Scientist: The target is a putative acyl carrier protein from Actinomycetes: MSSEFSIDDLKRILAEGAGGENELTGDIEDVAFEDLGYDSLALLETGSRIGREYGVEFEDTAFVDVDTPRDLVDVVNAHLPAHAARG

The starting antibody Fv, numbered sequentially along each chain, is: VH: QVQLVQSGAEVKKPGSSVKVSCKASGGTFSKYQISWVRQAPGQGLEYLGYIAVVLGRTNYNEKFKGRVTITADKSTSTAYMELSSLRSEDTAVYYCARTDRGSDSSGKTFDVWGQGTMVTVSS VL: DVVMTQSPLSLPVTLGQPASISCRSSQSYLEIILLYFLNWFQQRPGQSPRRLIYKLSTRDSGVPDRFSGSGSGTDFTLKISRVEAEDVGVYYCMQNFQLQKTFGQGTKLEIK

Structure prediction before any mutation:
Amino acid sequence: MSSEFSIDDLKRILAEGAGGENELTGDIEDVAFEDLGYDSLALLETGSRIGREYGVEFEDTAFVDVDTPRDLVDVVNAHLPAHAARG
Amino acid sequence: QVQLVQSGAEVKKPGSSVKVSCKASGGTFSKYQISWVRQAPGQGLEYLGYIAVVLGRTNYNEKFKGRVTITADKSTSTAYMELSSLRSEDTAVYYCARTDRGSDSSGKTFDVWGQGTMVTVSS
Amino acid sequence: DVVMTQSPLSLPVTLGQPASISCRSSQSYLEIILLYFLNWFQQRPGQSPRRLIYKLSTRDSGVPDRFSGSGSGTDFTLKISRVEAEDVGVYYCMQNFQLQKTFGQGTKLEIK
Repeated sequence: MSSEFSIDDLKRILAEGAGGENELTGDIEDVAFEDLGYDSLALLETGSRIGREYGVEFEDTAFVDVDTPRDLVDVVNAHLPAHAARG
Repeated sequence: QVQLVQSGAEVKKPGSSVKVSCKASGGTFSKYQISWVRQAPGQGLEYLGYIAVVLGRTNYNEKFKGRVTITADKSTSTAYMELSSLRSEDTAVYYCARTDRGSDSSGKTFDVWGQGTMVTVSS
Repeated sequence: DVVMTQSPLSLPVTLGQPASISCRSSQSYLEIILLYFLNWFQQRPGQSPRRLIYKLSTRDSGVPDRFSGSGSGTDFTLKISRVEAEDVGVYYCMQNFQLQKTFGQGTKLEIK
């Protein structure tokens, strides 16, 4: 089974970090992060945690065009070895 | 073609409340974030807060915490800002502005503004 | 909160001459990222604000190319290459990096 970063993985990491008091229930993949209560600073911090957990280095600017959880999941998966080999 | 049309000017007494409306047309209101910004006479722009229409989530400038309430009615494509316990220093033009989260727009923050609503607080 | 500080607050300019408006942010630790969240607005007398520039240097639709935005670190600049009479108004920088958006104090541009 290939290792992929999922929306559920993202929900877990968001709940553990900055803004962990925000409700992440339901279908949030296409809801903008600011509508969920996460600003760009929170996304930068989230990306740092993902990088440490998955052993991935992100450029400082990797998340500047991220608007939704789906966008973030796609960026992370594009940096994972198994997913990058397919794409 | 996207427009934000605000309710008319108001004259209020100190201690009362005001509720300003902002009606959106020409787009998909449920995807908007509607923000409120005010401008006292001869002064700069001051951010009050926003509502994310899709979830009804709000965020308020700490300066106005407890006095400002922002709501939205999806059925009428209208956002509202209510400011309570009015004082003379709340005299200002109140603007709504949108942030469009739709797939067809690359511009995100405050790309469309309402015409403004003058609120005068005087005895 | 991120504080945005503009200078000058008043800018008298001769028609046809260049103008330059500075904006500085209080947050230094995310300098590269802040470049992507810097916006400029124009407010002509008696009108609502109008977005001129977003993402530091991208002109909004219908904005003349005599307007340009730039910056590095915490220092940002709006330039008008040749000031015209319709450019009279107040110019605001704004950051949207954090949930609480903050404006600079405004720079009033006047024809002298």

Colleague: The structures and the shifts in binding all come from a computational model, not from measurement.

Scientist: Is binding preserved, improved or reduced following heavy G102Y?

Colleague: Improved, in the prediction, so this mutant becomes the current lead. The CDR-H3 glycine has no stable contact. Tyrosine lies against target V31, A32 and D35, and hydrogen-bonds to D35 and the A32 backbone. A large ring with a polar tip seems well suited to this partly greasy, partly acidic patch.

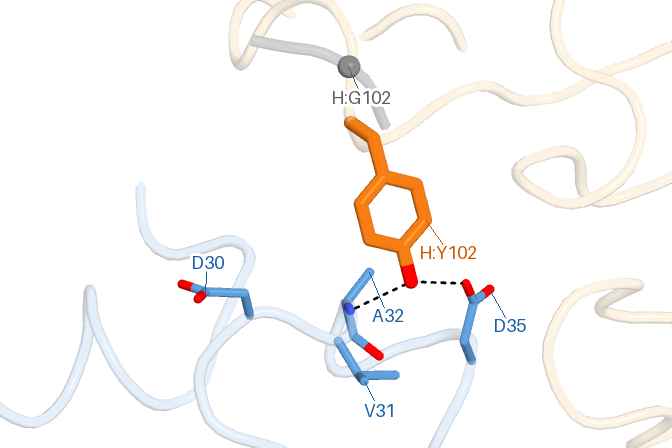
Heavy G102Y beside target D30, V31, A32 and D35, with the old side chain gray, the new one orange and the target blue. The close-ups each come from a single predicted structure, whose polar contacts are dashed; the discussion ignores those that don't recur across predictions.

Scientist: What is the impact on binding strength of heavy T99A with light E31S, F37R and F97L?

Colleague: Predicted strength increases, and all four changes carry forward. In CDR-L1, light R37 adds a hydrogen bond to target S40 but loses phenylalanine's contact with V64. In CDR-L3, light L97 keeps the backbone bond to target S40 and the contact with L41, giving up packing against S40 and L44. Heavy 99 and light 31 have no lasting contact before or after. No single change can take the credit.

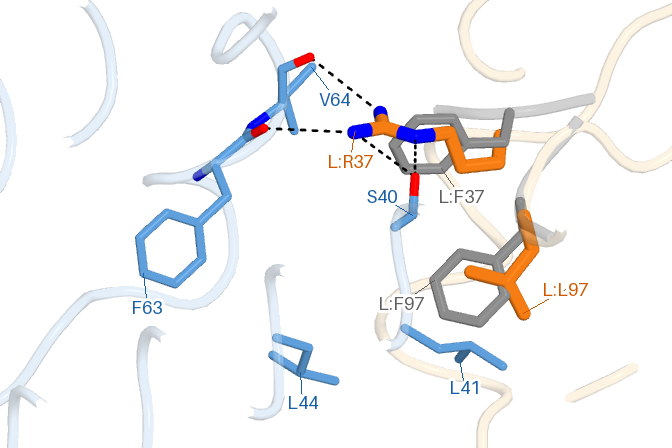
Light F97L and F37R with target S40, L41, L44, F63 and V64.

Scientist: What does light L99W do to complex formation?

Colleague: It is predicted to be disfavoured, so leucine stays. This CDR-L3 residue rests on target E34, G37 and D39, whereas tryptophan makes only a backbone hydrogen bond to D39. Heavy Q33 and Y50 also lose their bonds to target E34, suggesting that the bulky ring disturbs its neighbours.

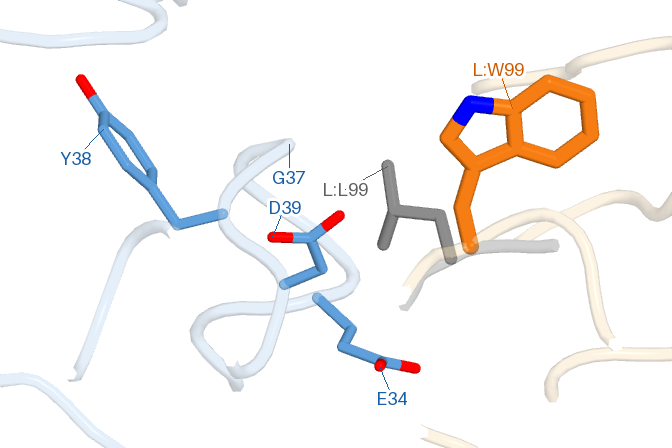
Light L99W with target E34, G37, Y38 and D39.

Scientist: Does light R37N preserve, improve or reduce binding?

Colleague: Modelled binding is roughly preserved, and the current lead keeps arginine. Asparagine loses the packing against target S40 but still hydrogen-bonds to it, so a positive charge appears unnecessary here.

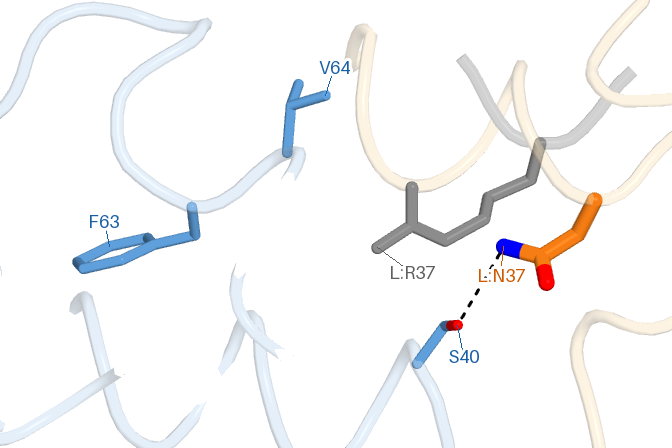
Light R37N with target S40, F63 and V64.

Scientist: How does light I33L affect binding strength?

Colleague: Computed strength increases, making this the current lead. In CDR-L1, isoleucine only grazes target L44, while leucine settles against L43 and F63. Light S31 and the light I32 backbone gain hydrogen bonds to target D60, although salt bridges from heavy R101 to target E34 and light K55 to target D65 disappear. Moving the side chain's branch outward probably seats the loop better on this hydrophobic patch.

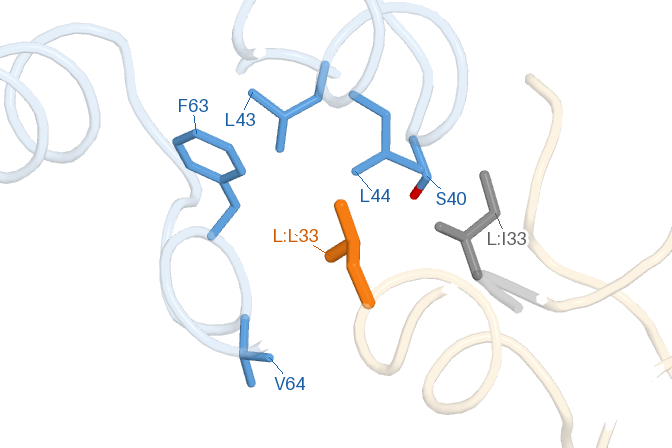
Light I33L with target L43, L44 and F63, the old binder overlaid on the new pose.

Scientist: How does complex formation respond to heavy A52T and K108D with light L33Y and R37T?

Colleague: It is predicted to be strongly disfavoured, and none is kept. Heavy T52 still touches target D35, but heavy D108 loses lysine's salt bridge to target D67 and brings negative charge toward an acidic surface. Light Y33 leaves target L43 and spreads over S40, L44, F63 and V64, while light T37 no longer hydrogen-bonds to S40. The bonds to target D60 also go. Any of these could contribute.

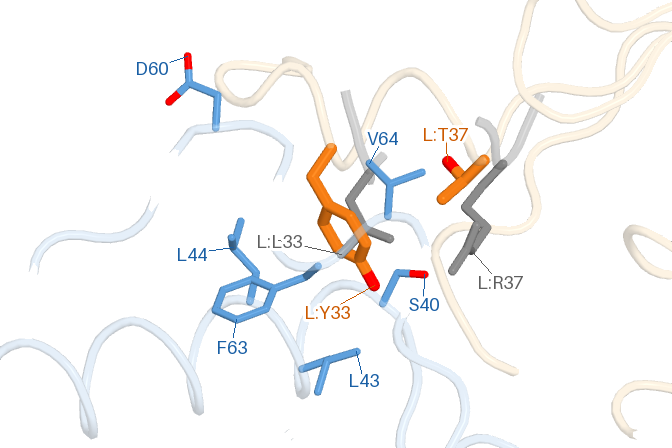
Light L33Y and R37T with target S40, L43, L44, D60, F63 and V64.

Scientist: Is binding preserved, improved or reduced with light N96S?

Colleague: Reduced, by prediction, so asparagine stays. Either residue at this CDR-L3 position only brushes target E34 and S40, so direct contacts don't explain it. Other light-chain contacts form, but light S31 lets go of target L44 and D60, and heavy L55 leaves target V31. The effect may be indirect, through loop shape.

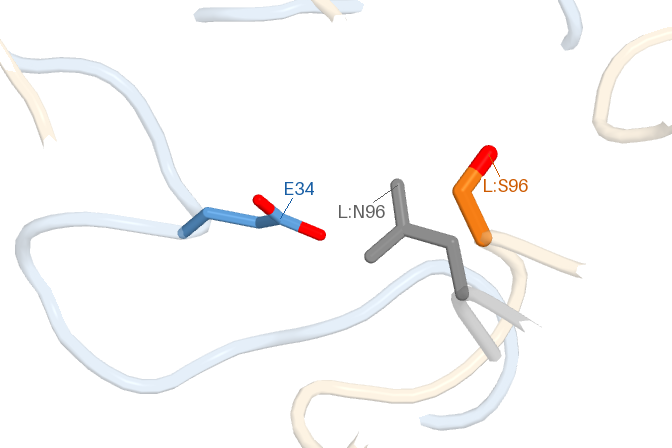
Light N96S with target E34.

Scientist: What happens to binding strength with heavy R57N and K108R plus light L33I and L99G?

Colleague: Predicted strength decreases sharply, and the current lead stands. There, heavy R57 engages target N22 and L36, heavy K108 pairs with target D67, light L33 meets target L43 and F63, and light L99 covers target G37 and D39. The mutant cannot be placed reliably, so its contacts are unknown. Only the isoleucine has separately fared worse.

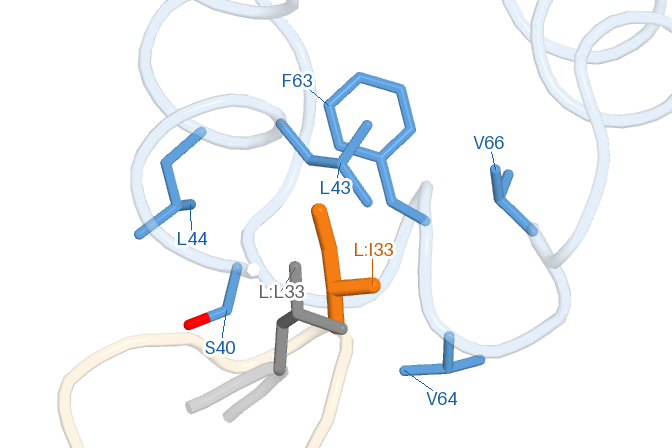
Light L33I with target S40, L43, L44, F63 and V64.

Scientist: What is expected for complex formation with heavy A52K, R57L and Y102I plus light R37T?

Colleague: It is predicted to be heavily disfavoured, and the set is dropped. The heavy changes replace residues touching target N22, V31, A32, D35 and L36, and the light change replaces a hydrogen-bond partner of target S40. No trustworthy arrangement emerges, so I can't say which contacts survive or divide the blame.

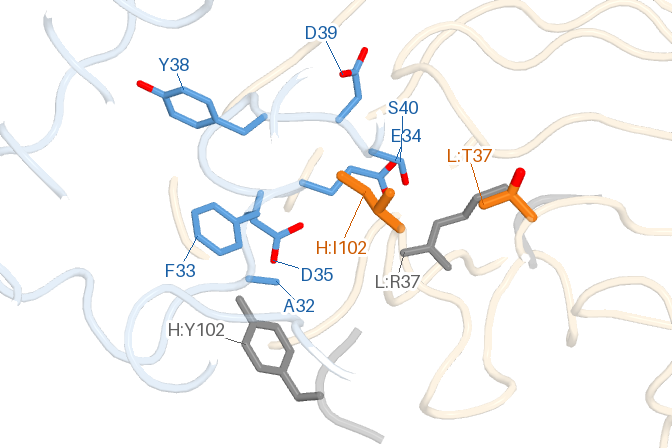
Heavy Y102I and light R37T with target A32, D35 and S40, the mutant overlaid on the earlier design's pose.

Scientist: Does light L33R leave binding preserved, improved or reduced?

Colleague: Reduced, in the model, so leucine remains. Arginine still touches target L43 and F63, adds L44 and V64, and hydrogen-bonds to S40 and the F63 and V66 backbones. However, heavy Q33 loses target E34, heavy R101 loses target A32, and light S31 loses target L44. Putting a charge among hydrophobic residues may cost more than the new bonds return.

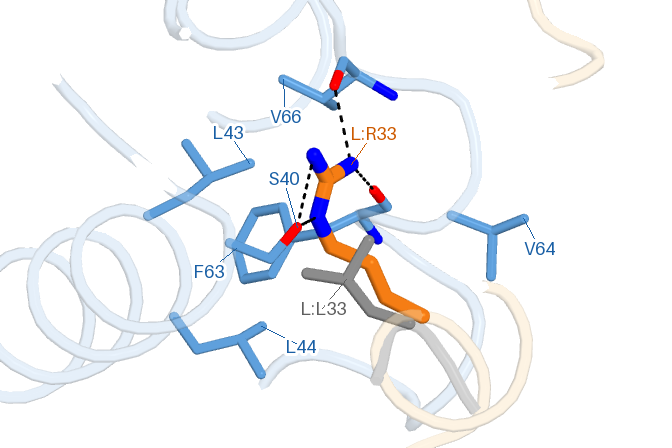
Light L33R with target S40, L43, L44, F63, V64 and V66.

Scientist: What is the impact of heavy Y102V on binding strength?

Colleague: Computed strength decreases, and tyrosine is retained. Its packing and hydrogen bonds across target V31, A32 and D35 vanish, and valine makes no lasting contact in their place. It is presumably too short, and it has no polar tip.

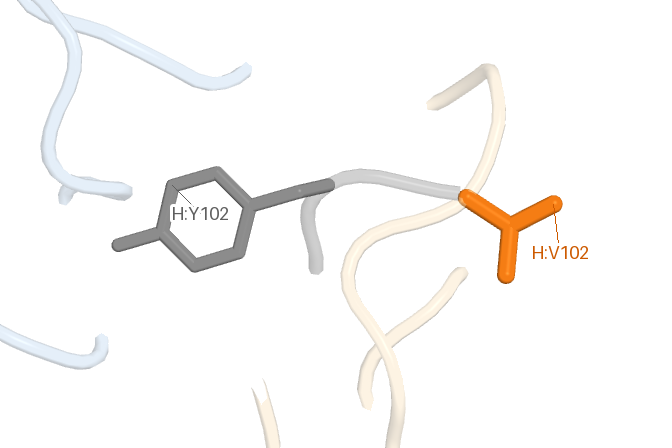
Heavy Y102V, the old binder overlaid on the new pose, with no target residue near enough to draw.

Scientist: How does light R37P bear on complex formation?

Colleague: It is predicted to be strongly disfavoured, so arginine stays. Proline loses the hydrogen bond to target S40 that arginine and asparagine both make. Light S31 and I32 also lose their bonds to target D60, and light I32 leaves target T61. Proline's constrained backbone may distort CDR-L1.

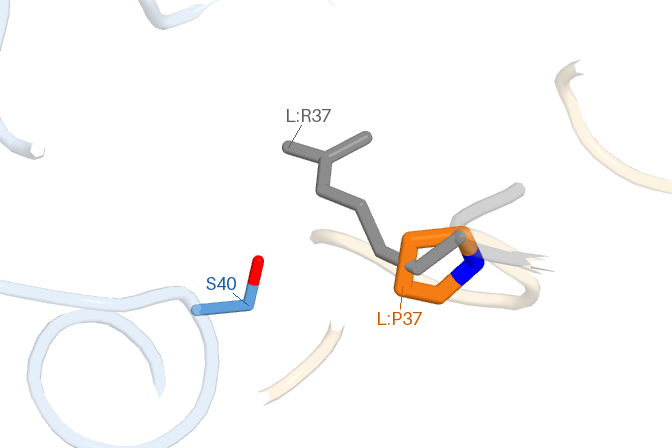
Light R37P with target S40.

Scientist: Following heavy L55R, is binding preserved, improved or reduced?

Colleague: Greatly reduced, in the prediction, and leucine is kept. This CDR-H2 leucine touches target V31, and arginine reaches L36 as well. But target D35 loses its bond to heavy Q33 and its packing with heavy Y102, while heavy R101 switches from target D67 to E34. The longer, charged side chain seems to unsettle the surrounding fit.

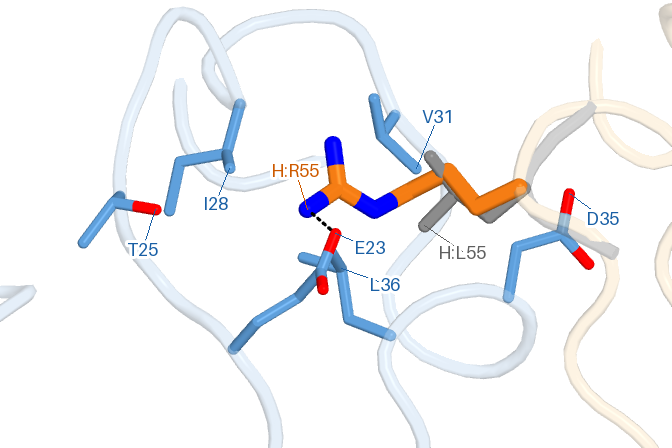
Heavy L55R with target E23, I28, V31, D35 and L36.

Scientist: What does heavy A52K alone do to binding strength?

Colleague: Modelled strength decreases steeply, so alanine remains. In CDR-H2 it sits against target D35. Lysine might look like a partner for that acid, but the mutant has no dependable pose. Lack of room is a plausible reason, and this change could be enough to explain the earlier set containing it.

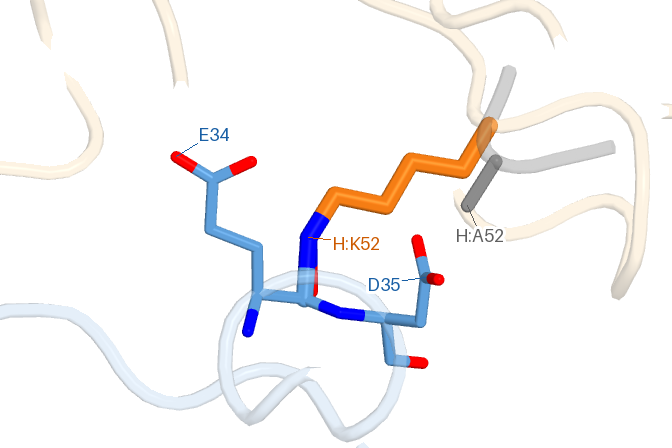
Heavy A52K with target E34 and D35.

Scientist: And the outcome of heavy R101K for complex formation?

Colleague: It is predicted to be essentially unaffected, and the current lead is unchanged. Both residues at this CDR-H3 position lean on target A32. Arginine forms a salt bridge with target D67, while lysine pairs with E34 instead. Either acid apparently serves as a partner.

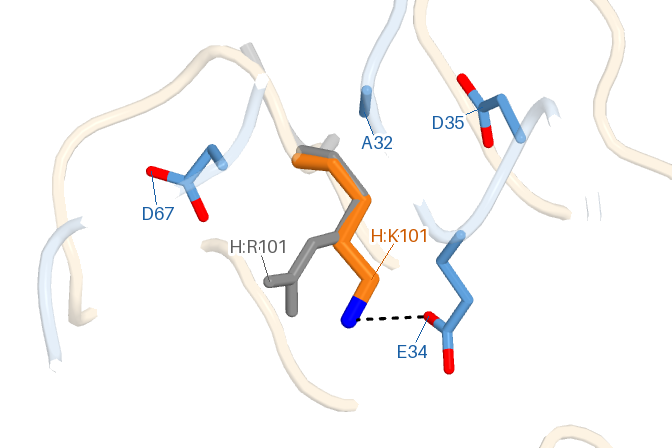
Heavy R101K with target A32, E34, D35 and D67.

Scientist: Does light L97Q preserve, improve or reduce binding?

Colleague: Predicted binding is much reduced, so leucine stays. Both make the same backbone-to-backbone hydrogen bond with target S40, so that contact doesn't explain the drop. Elsewhere, light S31 and I32 lose their bonds to target D60, and light I32 leaves target V64. A hydrophobic residue here may help position the light-chain loops.

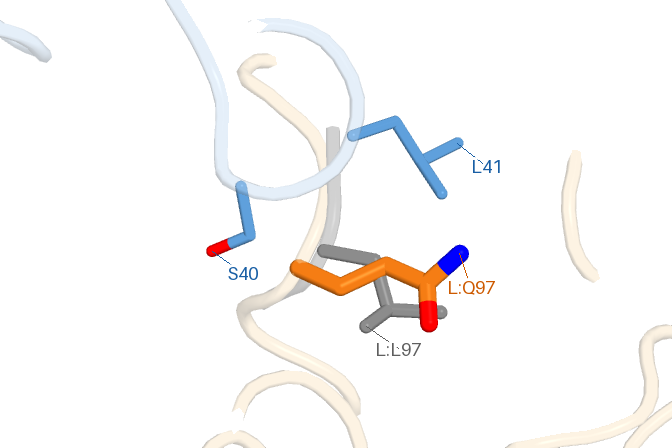
Light L97Q with target S40 and L41.

Scientist: How is binding strength affected by heavy R101S with light Y36F, N96D and L97D?

Colleague: It is expected to decrease greatly, and none carries forward. In the current lead, heavy R101 meets target A32 and D67, light Y36 touches target V64, and light N96 and L97 lie by target S40. The mutant's placement is too uncertain to read contacts. Removing a positive charge and adding acids probably suits this acidic target poorly, but no change is isolated.

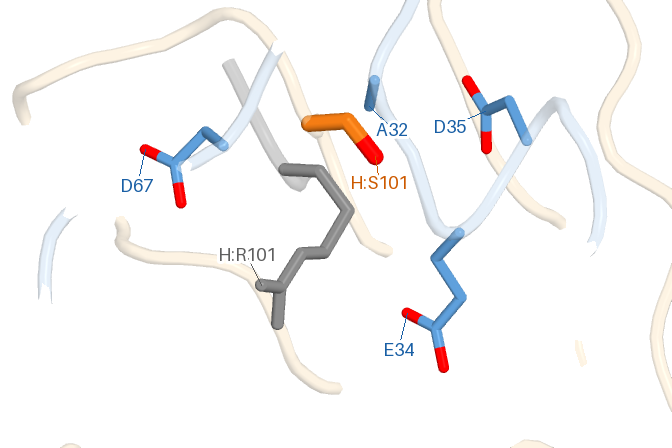
Heavy R101S with target A32, E34, D35 and D67.

Scientist: What does heavy Y102G mean for complex formation?

Colleague: It is predicted to be disfavoured, so tyrosine stays. Returning to glycine removes this position's contacts with target V31, A32 and D35, and the light chain's bonds to target D60 go too. New salt bridges to target E34 and D65 don't compensate, which supports the tyrosine's value in this background as well.

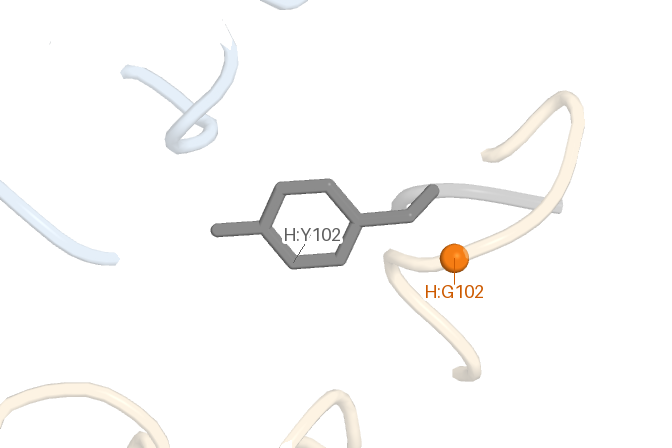
Heavy Y102G, the old binder overlaid on the new pose, with no target residue near enough to draw.

Scientist: Which design is best overall?

Colleague: The current lead, carrying heavy T99A and G102Y with light E31S, I33L, F37R and F97L. It is predicted to bind far better than the start, with moderate confidence in its modelled interface.

Its sequence is: VH: QVQLVQSGAEVKKPGSSVKVSCKASGGTFSKYQISWVRQAPGQGLEYLGYIAVVLGRTNYNEKFKGRVTITADKSTSTAYMELSSLRSEDTAVYYCARADRYSDSSGKTFDVWGQGTMVTVSS VL: DVVMTQSPLSLPVTLGQPASISCRSSQSYLSILLLYRLNWFQQRPGQSPRRLIYKLSTRDSGVPDRFSGSGSGTDFTLKISRVEAEDVGVYYCMQNLQLQKTFGQGTKLEIK

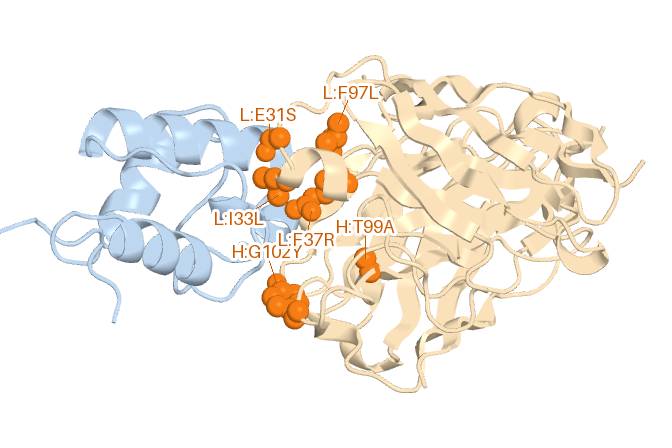
The whole final complex, with the target pale blue, the binder pale orange and side chains that differ from the start as orange spheres.

Scientist: So what does this target want from a binder?

Colleague: Around target V31 to D35, the predictions favour tyrosine at heavy 102 for packing and hydrogen bonding, a small residue at heavy 52 and leucine at heavy 55. Heavy Q33 and Y50 add hydrogen bonds there. Positive residues at heavy 101, heavy 108 and light 101 meet target D67 and E34, with arginine or lysine about equal at heavy 101.

On the light chain, they favour leucine at 33 against target L43 and F63, leucine at 99 against target G37 and D39, and a hydrophobic residue at 97. Light 37 suits a hydrogen-bond partner for target S40, either arginine or asparagine, and light 96 does better as asparagine than serine. The bonds from light S31 and I32 to target D60 look worth protecting, since several poorer mutants lose them.

The predictions argue against long, charged residues at heavy 52, heavy 55 or light 33, even positive ones facing this acidic target. They also disfavour glycine or valine at heavy 102, proline at light 37, glutamine at light 97 and tryptophan at light 99. Added acids look unpromising too, though they appear only alongside other changes.